Side-chain swaps in a nanobody against a winged helix-turn-helix protein

The target was a winged helix-turn-helix domain-containing protein from Betaproteobacteria.

Target sequence, possibly a single domain: MNRDAQLAAIMKAIPGNESVAQRARLVTALQKLGPITTLEARRHLDVLMPAARIHELRHGQGMNILTHRLLRETEAGNLHSVGVYALHPGKWRGA

Starting nanobody, numbered sequentially along the chain: DVQLVESGGGLVQPGGSLRLSCAASESISSSFLLAWYRQGPGEQRELVAVIFKNGITDYADSVKGRFTISRDNAKNMVYLLMSNLRPEDTAVYYCNRGGGEPWGQGTQVTVSS

Computed backbone of the complex, before any changes:
Amino acid sequence: MNRDAQLAAIMKAIPGNESVAQRARLVTALQKLGPITTLEARRHLDVLMPAARIHELRHGQGMNILTHRLLRETEAGNLHSVGVYALHPGKWRGA
Amino acid sequence: DVQLVESGGGLVQPGGSLRLSCAASESISSSFLLAWYRQGPGEQRELVAVIFKNGITDYADSVKGRFTISRDNAKNMVYLLMSNLRPEDTAVYYCNRGGGEPWGQGTQVTVSS
Repeated sequence: MNRDAQLAAIMKAIPGNESVAQRARLVTALQKLGPITTLEARRHLDVLMPAARIHELRHGQGMNILTHRLLRETEAGNLHSVGVYALHPGKWRGA
Repeated sequence: DVQLVESGGGLVQPGGSLRLSCAASESISSSFLLAWYRQGPGEQRELVAVIFKNGITDYADSVKGRFTISRDNAKNMVYLLMSNLRPEDTAVYYCNRGGGEPWGQGTQVTVSS
């Protein structure tokens, strides 16, 4: 099963627009698939504002989710920074 | 393959408490997510509480601070402790491993004065 199919399965398994459902989809994806891009969160997990949900997971649930920046080439040939969320051991402490 | 059977529902006055139980037919220790859902009359089934494999919990805003989800992997049990119950909490409650089907029969919670 390819990555897009795995993301779609999570969306189908945990439907809903409430923030608790969006957070549950994000956590499930981070645990099963590893790092998740902001684009994947919006496109495949129906999380319109991934940064807000990640903020809640960090500060409300203490999840140690780090944000990384990767360069991706666009169709126009330009490099753009893409956010990537990754779940790490331990609790969120901020800086 | 894993059957989840809900119990512990009943009639309770507003402000009261109930503890729901969910018995699994197989080990739940490997489950990435265990959850409680509820469905009120004429409503869609909604997620109310989750517990992840790492022990972290999360809640719908409507129940946060009043409901507590927990799990006992040794007994293959998931629990929902409901406190300060309101008439709006009236629903059939279901537990699930985050795949949807199959759903159990659920357990009815009725909060009425």

All structures were predicted, and every binding outcome was computed from their interfaces rather than measured.

The first candidate carried G100D in the nanobody's CDR3, and predicted binding was essentially unchanged. Glycine had only grazed target A13, and aspartate found no lasting partner, so the starting design remained the parent sequence.

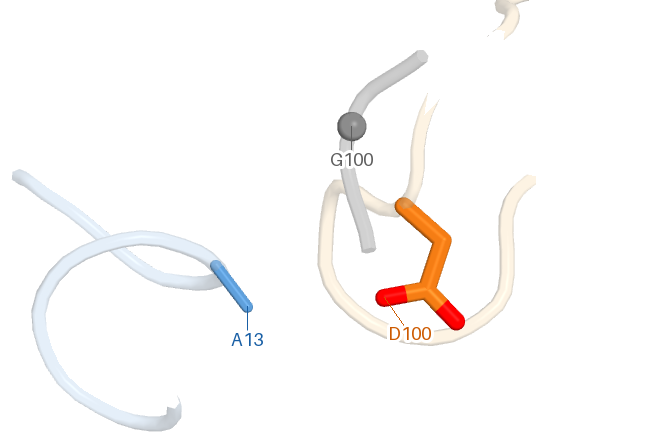
G100D near target A13, with the old side chain gray, the new one orange and target residues blue. These views use one predicted model apiece and draw its polar contacts as dashes; the text follows the consensus of the predictions, so the two can differ.

With N54S in CDR2, predicted binding was greatly improved. Asparagine had brushed target Q31 and M63, whereas serine brushed only Q31, and binder F32 gained packing against target T28. The smaller polar residue may have let the neighboring loops settle more closely. This candidate became the parent sequence.

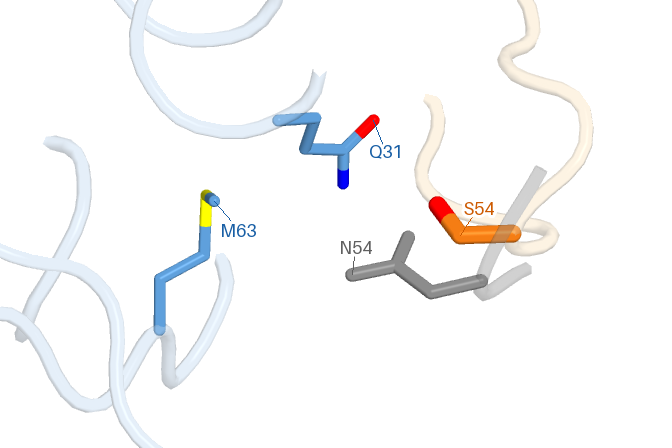
N54S with target Q31 and M63.

The CDR2 swaps D58Q and Y59K together gave much lower predicted affinity. D58 had packed against target V20 and formed a salt bridge with R23; the neutral glutamine hydrogen-bonded to R23 and lay against R23 and Q61. K59 replaced tyrosine's faint contacts with a backbone hydrogen bond to R23. Binder F52 gained target T28 and binder D61 paired with R23, but binder I56 lost target Q61. Removing a negative charge and adding a positive one near an arginine may have been costly, though neither swap could be blamed separately. Both were discarded.

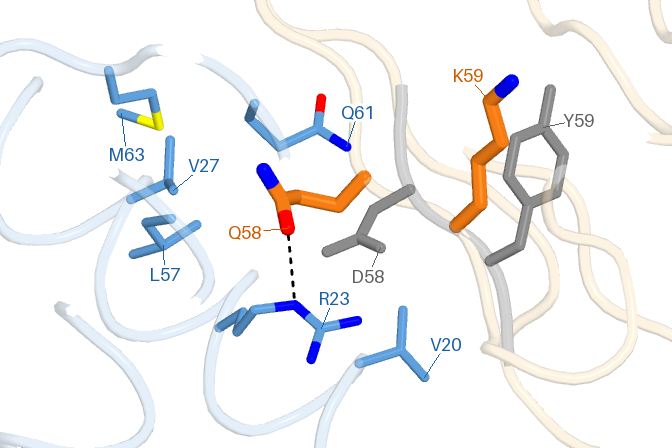
D58Q and Y59K with target V20, R23, V27, L57, Q61 and M63.

Y59V alone was predicted to bind better. Tyrosine had made little contact with target V20 and R23, while valine's backbone hydrogen-bonded to R23 and binder D61 gained a salt bridge to the same arginine. Valine favors an extended backbone and may have helped position this stretch. It joined S54 in the parent sequence.

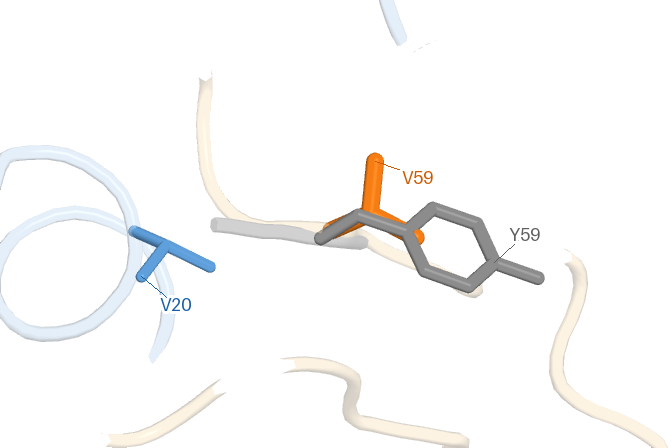
Y59V with target V20.

When G100D was made in this new background, predicted binding was reduced. Neither glycine nor aspartate held a steady target contact, so the contacts did not explain the decline. Glycine was kept.

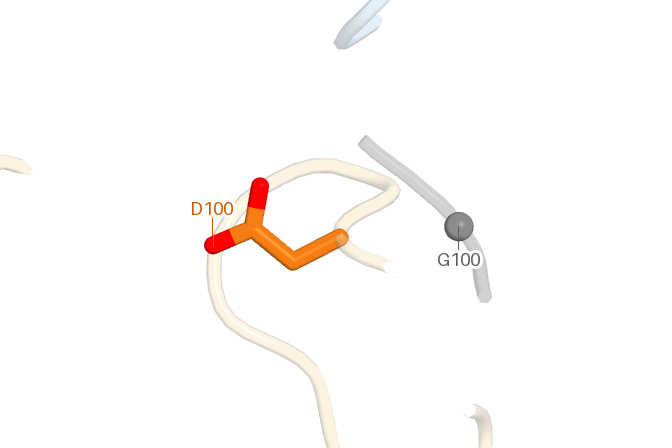
G100D, with no target residue close enough to be drawn.

The next candidate, I56N in CDR2, was predicted to bind much worse. Isoleucine had packed against target Q61 and M63, which asparagine scarcely reached. Binder F32 lost target T28, binder D61 lost its salt bridge, and the hydrogen bond that S54 made to target Q31 in the parent sequence disappeared. A polar amide was probably a poor substitute for a hydrocarbon beside methionine, and I56 stayed.

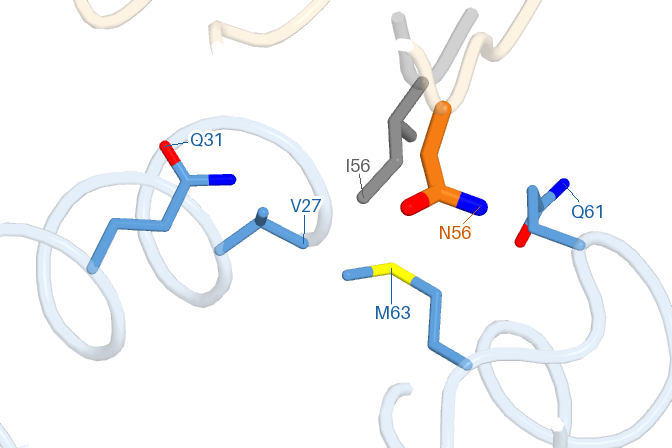
I56N with target V27, Q31, Q61 and M63.

D58W also left predicted affinity far lower. In the parent sequence, aspartate contacted target V20, formed a salt bridge with R23 and hydrogen-bonded to Q61. The candidate could not be placed reliably on the target, so its contacts were unknown. The indole may simply have been too bulky, and the swap was dropped.

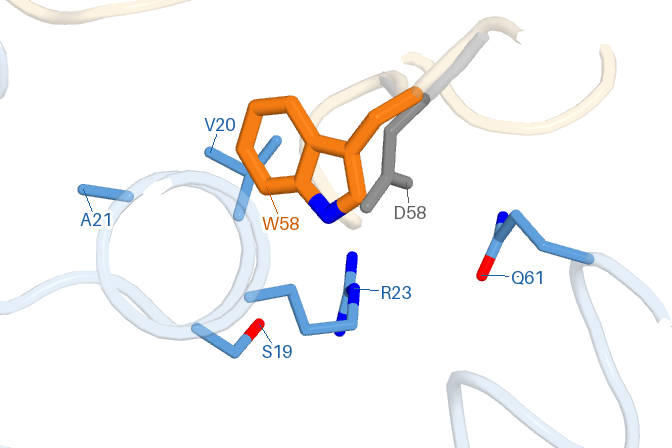
D58W laid onto the earlier design's pose, with target S19, V20, A21, R23 and Q61.

After S54A, predicted binding was sharply reduced. Without the hydroxyl, the hydrogen bond to target Q31 vanished, as did the contacts of binder F32 with T28 and binder D61 with R23. Smallness alone was apparently insufficient, and serine was retained.

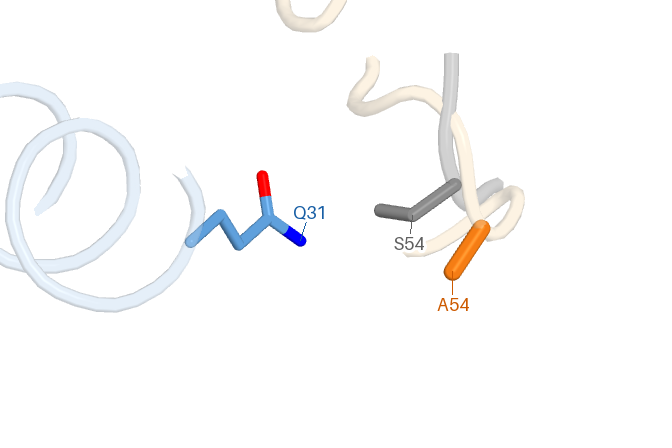
S54A with target Q31.

F52A in CDR2 was predicted to bind far worse. The phenyl ring had covered A24 and V27 on a target helix, whereas alanine made only glancing contact with V27 and Q31. Binder F32 gained a backbone hydrogen bond to Q31 but lost T28, and the salt bridge from binder D61 broke. The swap probably left a hydrophobic patch poorly covered, and it was rejected.

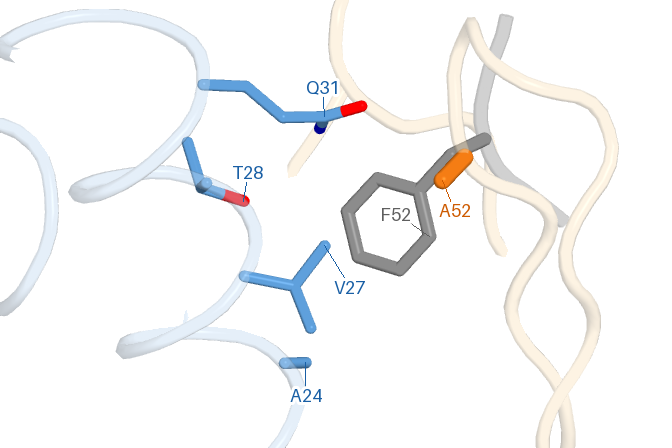
F52A with target A24, V27, T28 and Q31.

With F52Y, predicted binding was about unchanged. Tyrosine kept target V27 and exchanged A24 for M63, while binder D58 gained packing against target Q61. Binder F32, L33 and S54 lost their contacts with target T28, I14 and Q31, respectively. An aromatic ring of similar size seemed adequate even with these rearrangements, but the parent sequence kept phenylalanine.

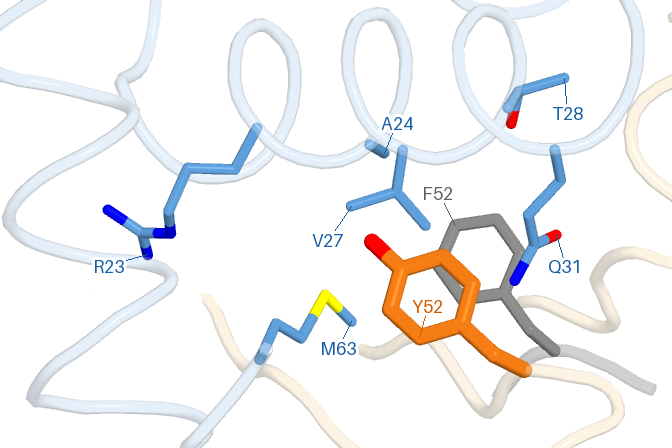
F52Y with target R23, A24, V27, T28, Q31 and M63.

For S54R, predicted affinity was much lower. Arginine only skimmed target Q31, where serine had hydrogen-bonded, and binder D61 lost its pairing with R23. Taken with asparagine and alanine, this suggested that the position suited a residue both small and polar. Serine again stayed.

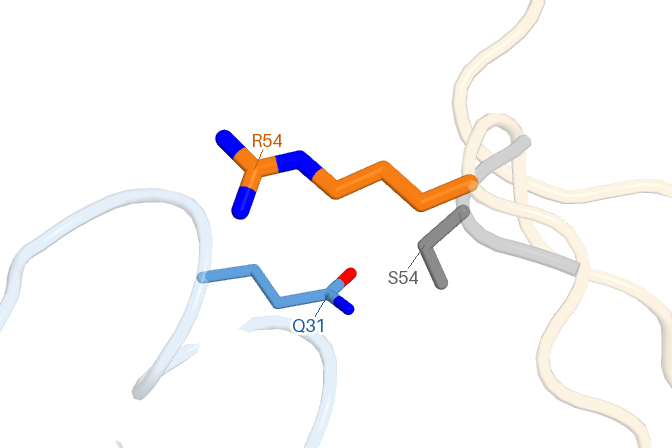
S54R with target Q31.

The CDR1 swap F32L greatly reduced predicted binding. Phenylalanine had spanned target T28, Q31 and K32, but leucine reached only K32. Binder S54 and D61 lost their polar contacts, and the backbone hydrogen bond between binder G99 and target A13 was also lost. The broad, flat ring probably braced the interface in a way that leucine could not, and it was kept.

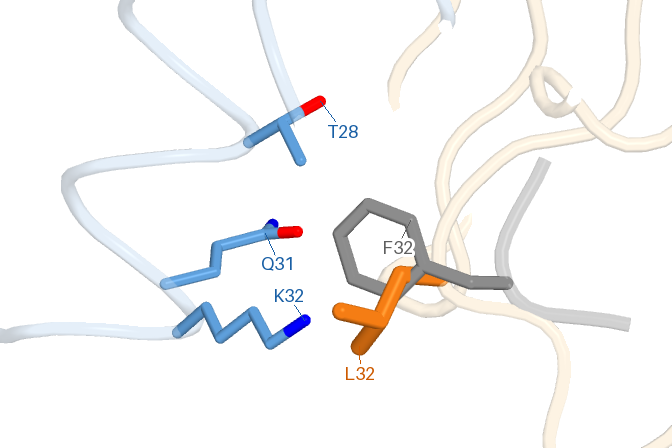
F32L with target T28, Q31 and K32.

A candidate combining F52W and V59M in CDR2 was predicted to bind much worse. Tryptophan retained target A24 and V27, added Q31 and hydrogen-bonded to T28, while methionine preserved the backbone bond to R23. Binder D58 shifted its packing from target V20 to Q61. These contacts offered no clear explanation, and the cost could not be assigned to either swap. Neither was carried forward.

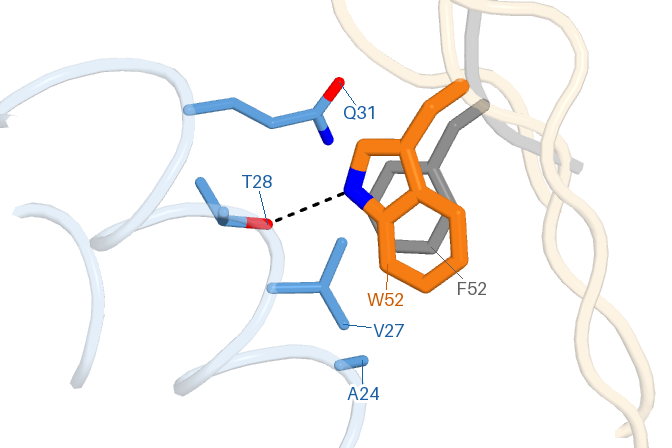
F52W with target A24, V27, T28 and Q31.

Pairing F32L with L33Q in CDR1 gave far lower predicted affinity. Leucine at binder position 32 again reached only target K32, and position 33 traded packing against target I14 for a hydrogen bond to T28. Binder S54 and D61 lost their bonds to Q31 and R23. Since F32L alone had been very costly, the result showed only that glutamine did not rescue it. The parent sequence stood.

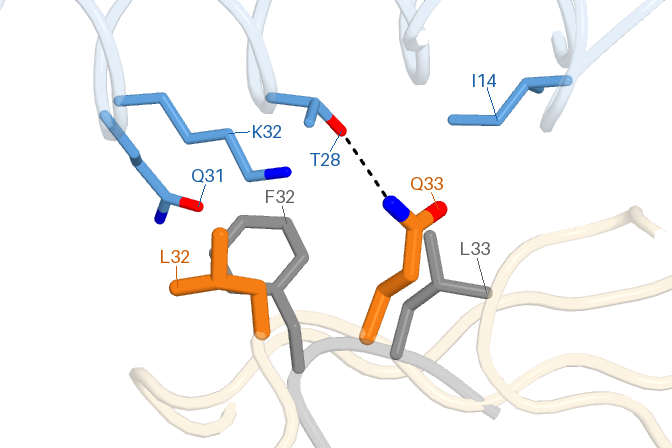
F32L and L33Q with target I14, T28, Q31 and K32.

With D58L in CDR2 and G98A in CDR3, predicted binding was improved. Leucine gave up aspartate's salt bridge, hydrogen bond and V20 contact, packing instead against target R23, A24 and Q61. Binder A60 now covered V20, and binder D61 still paired with R23. A98 lightly touched target A13 and I14, where glycine had grazed only A13. Leucine may have suited the hydrocarbon portions of its neighbors, or alanine may have steadied CDR3, but their effects were not separated. Both entered the parent sequence.

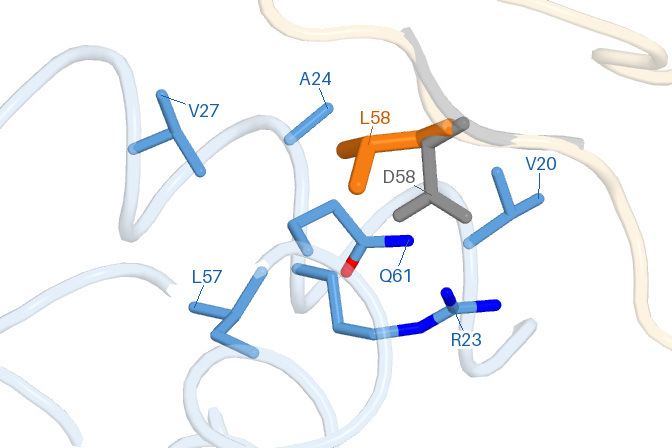
D58L with target V20, R23, A24, V27, L57 and Q61.

G100D in this background left predicted affinity about the same. Neither residue engaged the target steadily, and glycine was retained.

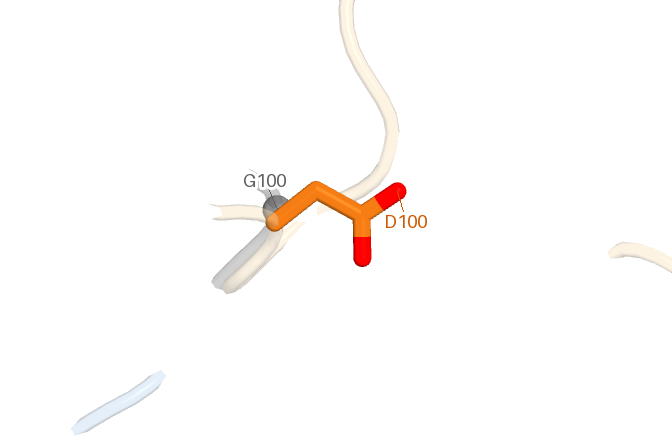
G100D, with no target residue near enough to appear.

The best design carried N54S, D58L, Y59V and G98A. It had a confidently modelled interface and was predicted to bind far better than the starting nanobody.

Final sequence: DVQLVESGGGLVQPGGSLRLSCAASESISSSFLLAWYRQGPGEQRELVAVIFKSGITLVADSVKGRFTISRDNAKNMVYLLMSNLRPEDTAVYYCNRAGGEPWGQGTQVTVSS

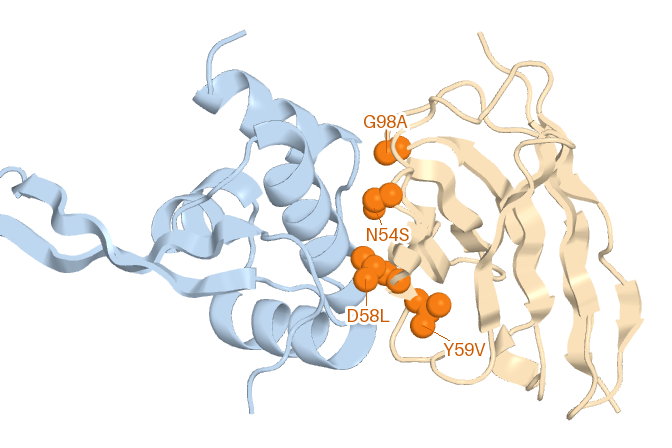
The final complex, with the target pale blue, the binder pale orange and side chains that differ from the start as orange spheres.

Overall, the predictions favored hydrophobic coverage of the target's helical face from V20 to K32. Binder position 32 preferred phenylalanine against target T28, Q31 and K32, and position 52 accepted phenylalanine or tyrosine over V27. Position 56 favored hydrophobic isoleucine against target Q61 and M63. Binder L33 on target I14 and framework L47 on V20 and A21 extended this packing, although neither was tested alone.

The favored polar contacts were a small hydroxyl-bearing residue at binder position 54 for target Q31, and the V59 backbone and acidic D61 for target R23. The G99 backbone also bonded to target A13. With D61 engaging the arginine, position 58 could hold leucine, at least alongside A98. Binder E46 remained near the like-charged target E18, at an untested cost.

The predictions argued against leucine at binder position 32, alanine at 52, asparagine, alanine or arginine at 54, asparagine at 56 and tryptophan at 58. They also disfavored the pairs D58Q with Y59K and F52W with V59M, and never rewarded aspartate at 100. New hydrogen bonds did not by themselves raise predicted affinity, which was highest when polar contacts accompanied well-fitted hydrophobic side chains.